Student: The target is a nitroreductase from Microbacteriaceae.

Target sequence: MTIENTPGSSPENPIDNDTEWVAAQIAEYLATDGEKPTFKGGAPLVLLTTQGRKSGEWRRTCLIGAEDDGRQILVASLGGAPKHPVWYLNLEANPEVVVQNKGAIIRGTARTATPEEKPALWQKMVALYPDYADYQEKTDREIPIVIVDPQV

Starting minibinder sequence: QSEREKVEKFFRKIAESMNASEEMQEFAIKATLEIYFKLGMPLFDGYHLVQNFVWLYEDGEIKDDEDFLEYIYGN

Backbone model:
């Protein structure tokens, strides 16, 4: 085994959570080219890989995501918890990310939507998953919308 | 089993798989349960919250209950 094959050493070989439930979700996602699983109301899922801002290790998580004008859109809601999710803090520190949307593996640069961009994207994401509106009501932080601009 | 017990077992499995120490597992699970039930999250967001607390611990951001209170209620 080379260092390049160690989990977390590269964005192509990220660390996944290996609990039975999470592993089954990721396995189903990969086996169906992202058609399954879906979230409540049919909200599509993507796999996001970010680099840990302290550890340097590449970590993957499964999120609700959508495409808008060739870009991947994510919501840093963490269910309305009072602080931003760590994956958001990671991409603020190192904006290079990988998003897998169905069969497409997209390298990109992540950024926070500007105040001018957010209203339309927020509306789109709430239409996709209405609970986001409830989450915003539960916290004083403005929940960020993340835009991933593809590099290629 | 009660709903709380089922959810706690799920969160424990997540924390265990992330190689968290026993002390960190107990802290992360306790912190997650408090927020999860208080806010009425779906299980999918609860999973992310457990994962989030384990990562904060691994990154040295949270080490004990005082750090958690600062995380939740601090500036």
């Amino acid at each position: 085994m080379t260092i390049e094959n160690t989990p977390g050493s590269s964005p192509e070989n990220p660390i996944d959570n290996d609990t039975e439930w999470v592993a089954a979700q990721i396995a189903e996602y990969l086996a169906t080219d992202g058609e399954k699983p879906t979230f409540k109301g049919g909200a599509p899922l993507v796999l996001l890989t970010t680099q840990g801002r302290k550890s340097g290790e590449w970590r993957r998580t499964c999120l609700i995501g959508a495409e808008d004008d060739g870009r991947q859109i994510l919501v840093a809601s963490l269910g309305g918890a009072p602080k931003h999710p760590v994956w958001y803090l990671n991409l603020e520190a190192n904006p290079e990310v990988v998003v897998q949307n169905k069969g497409a593996i997209i390298r990109g640069t992540a950024r926070t939507a500007t105040p001018e961009e957010k209203p339309a994207l927020w509306q789109k994401m709430v239409a996709l998953y209405p609970d986001y509106a409830d989450y915003q009501e539960k916290t004083d932080r403005e929940i960020p919308i993340v835009i991933v601009d593809p590099q290629v | 089993q009660s709903e709380r017990e089922k959810v706690e077992k799920f969160f424990r499995k997540i924390a265990e798989s992330m190689n968290a120490s026993e002390e960190m597992q107990e802290f992360a699970i306790k912190a997650t349960l408090e927020i999860y039930f208080k806010l009425g999250m779906p299980l999918f967001d609860g999973y992310h919250l457990v994962q989030n607390f384990v990562w904060l611990y691994e990154d040295g951001e949270i080490k004990d209950d005082e750090d958690f209170l600062e995380y939740i209620y601090g500036n």

All structures and outcomes here come from computed predictions, not from measurements. What does I14A/F44L/L49F do to the binder?

Tutor: It is predicted to impair binding severely. In the parent, I14 rests on target T19, F44 on target W21 and F39, and L49 on target L78. The mutant cannot be placed reliably, and no single mutation can take the blame.

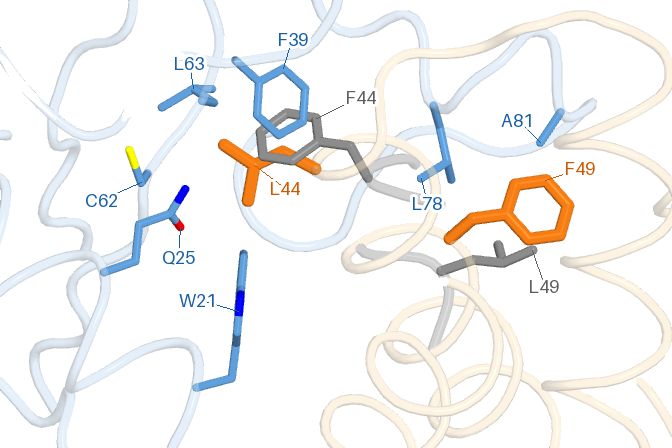
F44L and L49F near target W21, F39 and L78, with old side chains gray, new ones orange and target residues blue. Throughout, dashed lines are the polar contacts of just the one model drawn; the text follows the consensus of the predictions, so the two can differ.

Student: What about F44W?

Tutor: It is predicted to improve binding greatly, and becomes the parent. In helix 3, the tryptophan keeps the contacts with target W21 and F39 and also reaches target L45 and C62. Its larger ring probably fills this hydrophobic patch better. Binder Q51 also gains a hydrogen bond to target N17.

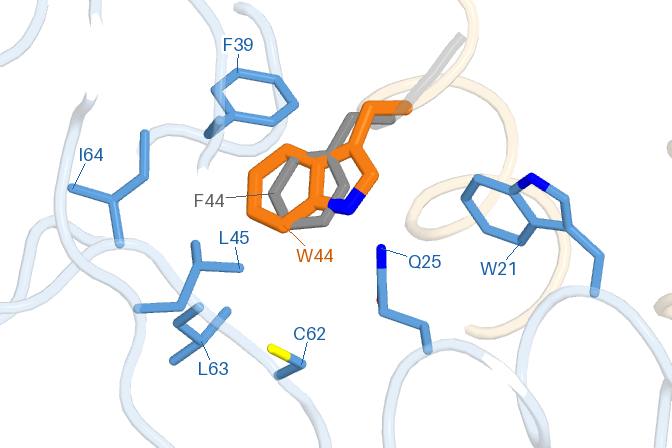
F44W among target W21, F39, L45 and C62.

Student: And I14L/D45M/Y71F?

Tutor: That is expected to hurt badly. Binder M45 lies against target L78, G79 and Y135 but lacks the aspartate's hydrogen bond to Y135. Position 14 loses a backbone hydrogen bond to target N17, position 71 leaves target P82, and binder W44 loses target L45 and C62. Any of these may contribute.

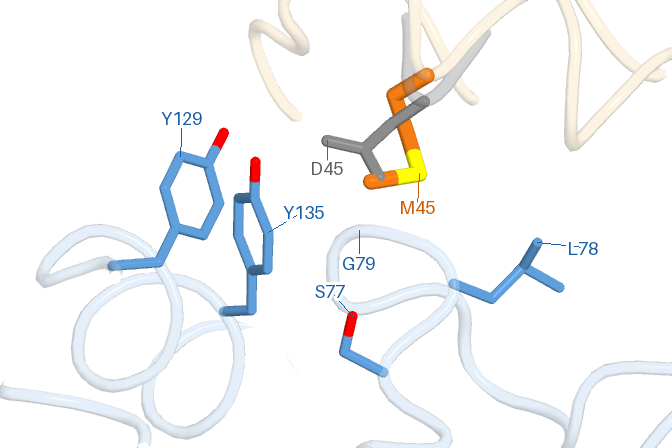
D45M beside target L78, G79 and Y135.

Student: How does H48F/N52F/L56V fare?

Tutor: The prediction is heavily impaired binding, with no dependable pose. In the parent, H48 hydrogen-bonds to target T61 and the C62 backbone, N52 bonds to the backbone of target V86, and L56 leans on that valine. Phenylalanine side chains cannot make those bonds, which may be part of the cost.

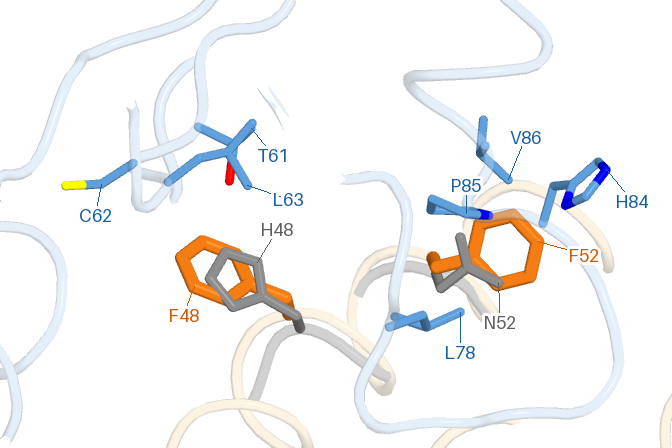
H48F and N52F, overlaid on the parent's pose, near target T61, C62 and V86.

Student: What happens with P42T?

Tutor: Predicted binding is essentially unchanged, so the parent stays. The loop proline touches target Y135, whereas threonine finds no lasting partner. That contact seems dispensable, though other hydrogen bonds shift too: target T61 trades binder H48 for Q51.

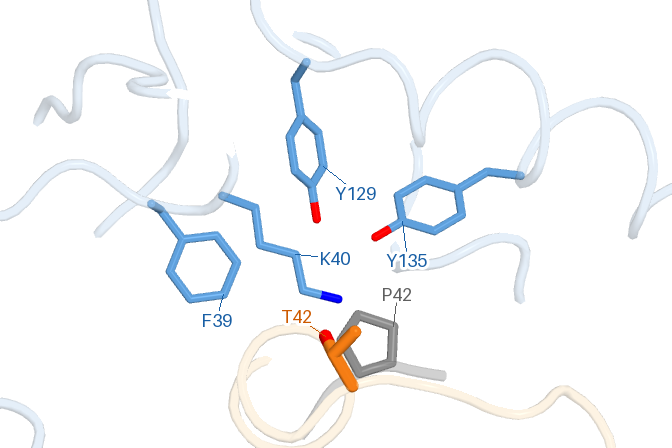
P42T near target Y129 and Y135.

Student: And N52D?

Tutor: It is expected to make little difference, and is not kept. The similarly shaped aspartate preserves the hydrogen bond to the target's V86 backbone, while its packing moves from target L78 to P85. Either small polar side chain appears to fit.

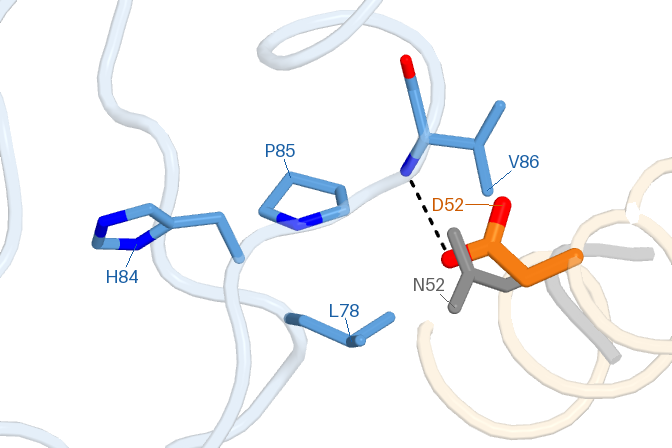
N52D beside target L78, P85 and V86.

Student: What does I14Y/S17Q/L49E do?

Tutor: It is predicted to impair binding sharply, and the mutant's placement is uncertain. The parent's I14 and S17, in helix 1, lie along target N17 to T19, where larger side chains may not fit. L49E also puts a charge where leucine met the target's hydrophobic L78. These effects cannot be separated.

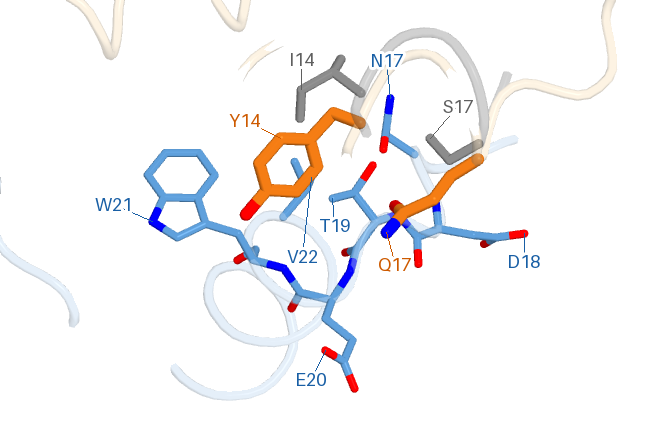
I14Y and S17Q, overlaid on the parent's pose, near target N17, D18 and T19.

Student: What about L39E?

Tutor: This mutation is expected to hurt a great deal. Binder L39, in helix 2, lies against target K138 and hydrogen-bonds to it through the backbone. Glutamate only grazes that lysine, with no salt bridge, and binder Y47 loses target W21. A nearby opposite charge does not guarantee a pairing.

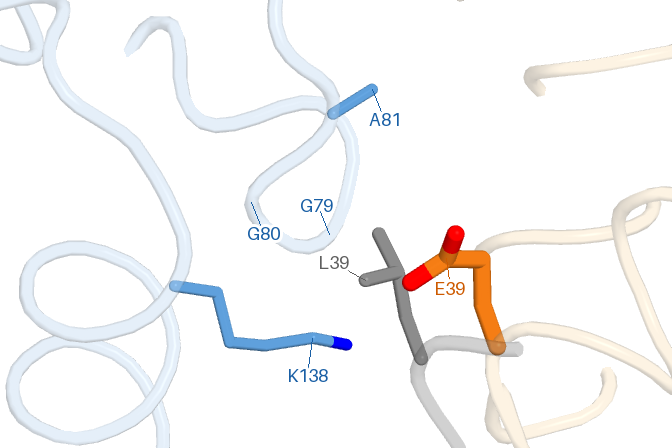
L39E near target G80, A81 and K138.

Student: And L49F alone?

Tutor: By itself it is predicted to impair binding severely, leaving no trustworthy pose. The space beside target L78 may suit leucine but not a rigid ring. This mutation could be enough to explain the first mutant, though that does not clear I14A or F44L.

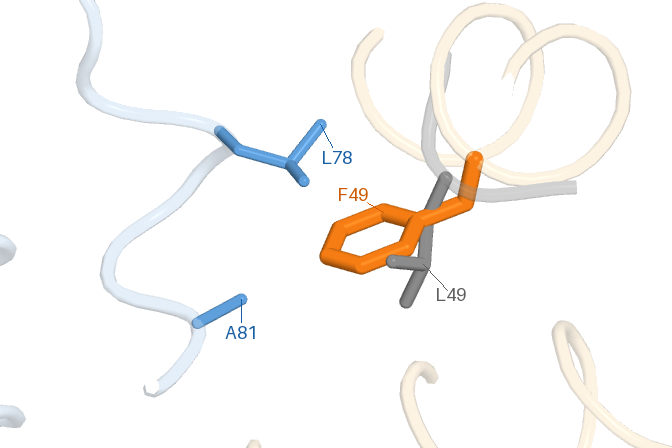
L49F beside target L78 and A81.

Student: How about G40I/M41Q/D59P?

Tutor: Together they are expected to hurt greatly, and no reliable arrangement emerges. The parent's G40 skims target K138, M41 meets target G79, and D59 forms salt bridges with target R53 and R59. Proline removes that charge and may distort helix 3, but the loop mutations could matter too.

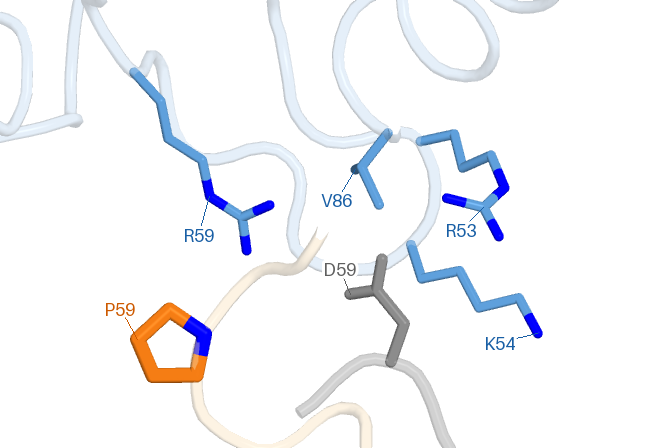
D59P, overlaid on the parent's pose, near target R53, K54 and R59.

Student: What comes of I35H/P42T/H48Q?

Tutor: Binding is predicted to be much impaired. Binder H35 gains contact with target P82, while Q48 keeps the bond to the target's C62 backbone but loses the one to T61. P42T was neutral alone, so suspicion falls on the other two mutations or on the combination.

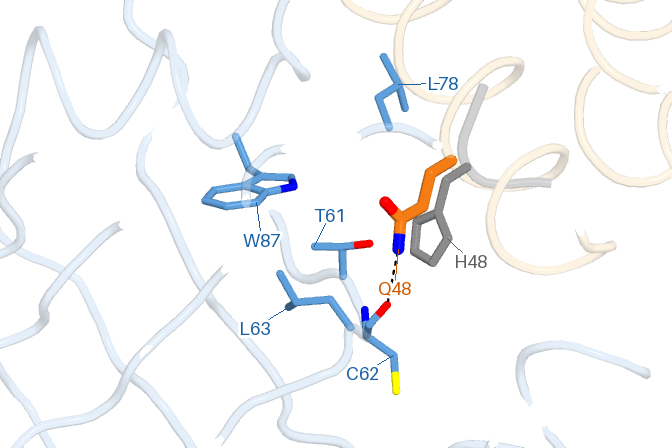
H48Q beside target T61, C62 and L63.

Student: And L39Y?

Tutor: It is expected to hurt badly. Tyrosine retains both the packing and the backbone hydrogen bond with target K138, so the local contacts do not explain this. Farther away, binder D59 loses its salt bridge to target R53, and binder Y71 leaves target P82.

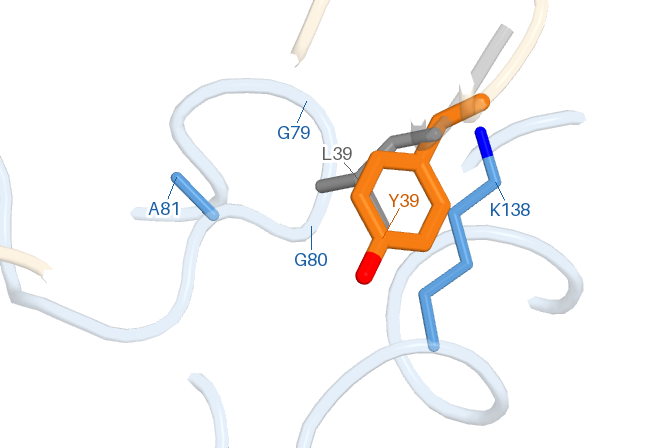
L39Y near target G80, A81 and K138.

Student: What does G40P/N52D/E66K do?

Tutor: This mutant is predicted to improve binding greatly and becomes the parent, with F44W retained. Where glycine only skimmed target K138, P40 makes a backbone hydrogen bond to it. Binder D52 sits against target P85 and V86, and position 66 has no stable target contact before or after. Binder F10 also gains target V22. N52D was neutral alone, and this mutant cannot assign the credit.

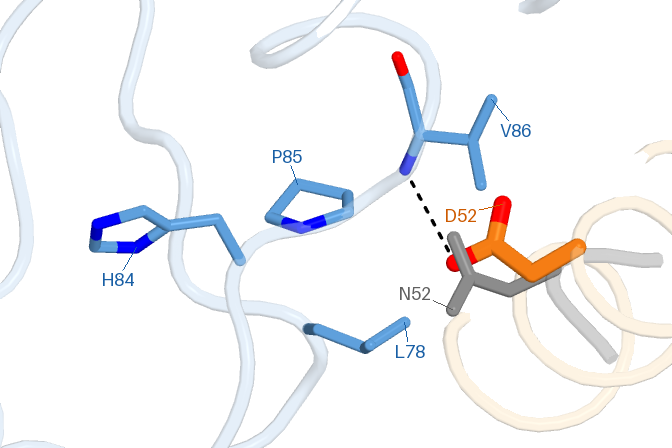
N52D among target L78, H84, P85 and V86.

Student: What if P40G restores the glycine?

Tutor: That is expected to hurt, so proline stays. The backbone bond to target K138 survives, but binder F10 loses target V22 and binder H48 loses its bond to target T61. The reversal isolates a contribution from proline, perhaps through stiffening the loop between helices 2 and 3.

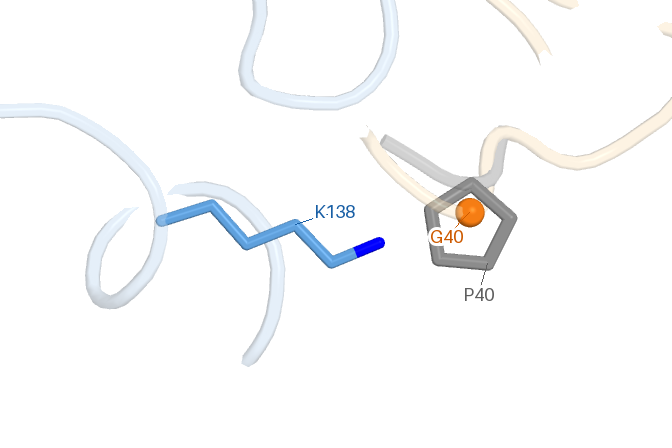
P40G beside target K138.

Student: How does Y47N fare?

Tutor: It is predicted to impair binding. The parent's tyrosine rests on target V22 and hydrogen-bonds to target T61 and the C62 backbone. Asparagine touches target W21 instead, and is probably too short to span the hydrophobic and polar partners.

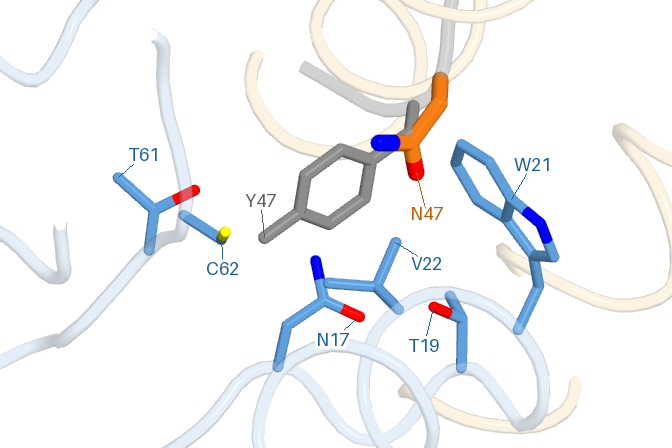
Y47N among target W21, V22, T61 and C62.

Student: And F10M?

Tutor: The swap is expected to hurt. Binder F10 lies against target W21 and V22, while methionine merely brushes W21. Binder Y47 also loses its bond to the target's C62 backbone. A flat ring seems to cover this patch better than a flexible chain.

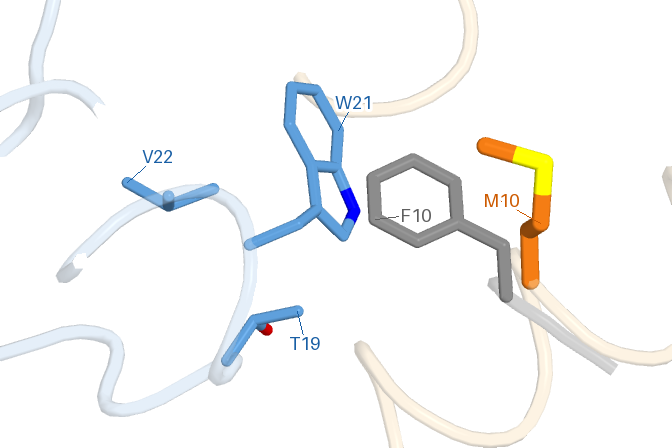
F10M near target T19, W21 and V22.

Student: What about L39F/M41R/D45L?

Tutor: They are predicted to impair binding strongly. Binder L45 still meets target L78 and G79 but loses the aspartate's hydrogen bond to the G79 backbone. Binder position 39 shifts from target G80 and A81 to K138, and binder R41, like the methionine, makes only glancing contact. The lost bond is plausible as a cause, but is not isolated.

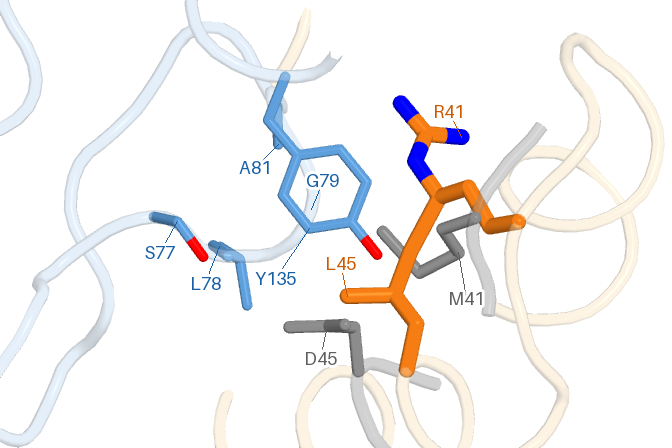
D45L and M41R near target L78, G79 and A81.

Student: Which design is best overall?

Tutor: The one carrying G40P/F44W/N52D/E66K, which is predicted to bind far better than the start and has a confidently modelled interface.

Final sequence: QSEREKVEKFFRKIAESMNASEEMQEFAIKATLEIYFKLPMPLWDGYHLVQDFVWLYEDGEIKDDKDFLEYIYGN

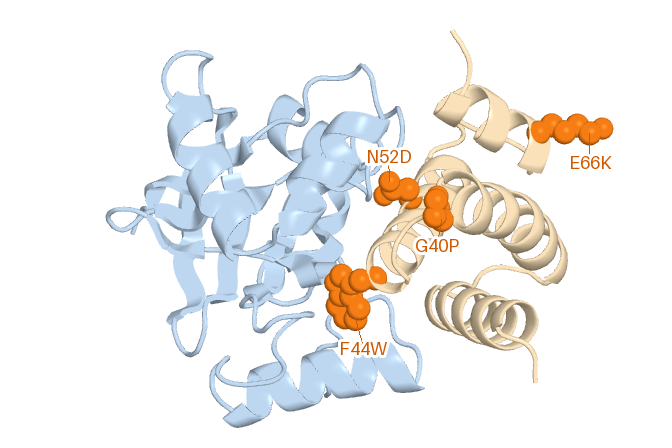
The whole final complex, with the target pale blue, the binder pale orange and side chains that differ from the start as orange spheres.

Student: So what does this target want from a binder?

Tutor: The predictions favor an interface built around binder helix 3. Tryptophan at 44 fills the patch at target W21, F39 and C62, tyrosine at 47 spans target V22 and T61, and leucine is preferred to phenylalanine at 49. Outside that helix, they favor phenylalanine at 10 against target W21 and V22, proline at 40 near target K138, and leucine at 39 over glutamate or tyrosine.

With less certainty, since these positions changed only in combinations, they favor keeping the binder's polar partners: D45 for the backbone of target G79, H48 for target T61 and C62, and D59 for target R59. Binder position 52 accepts asparagine or aspartate beside target V86, and K66 has no demonstrated benefit of its own. The predictions argue against replacing hydrogen-bonding side chains with hydrophobic ones, and against assuming that the extra bulk that helps at 44 will help at 39 or 49.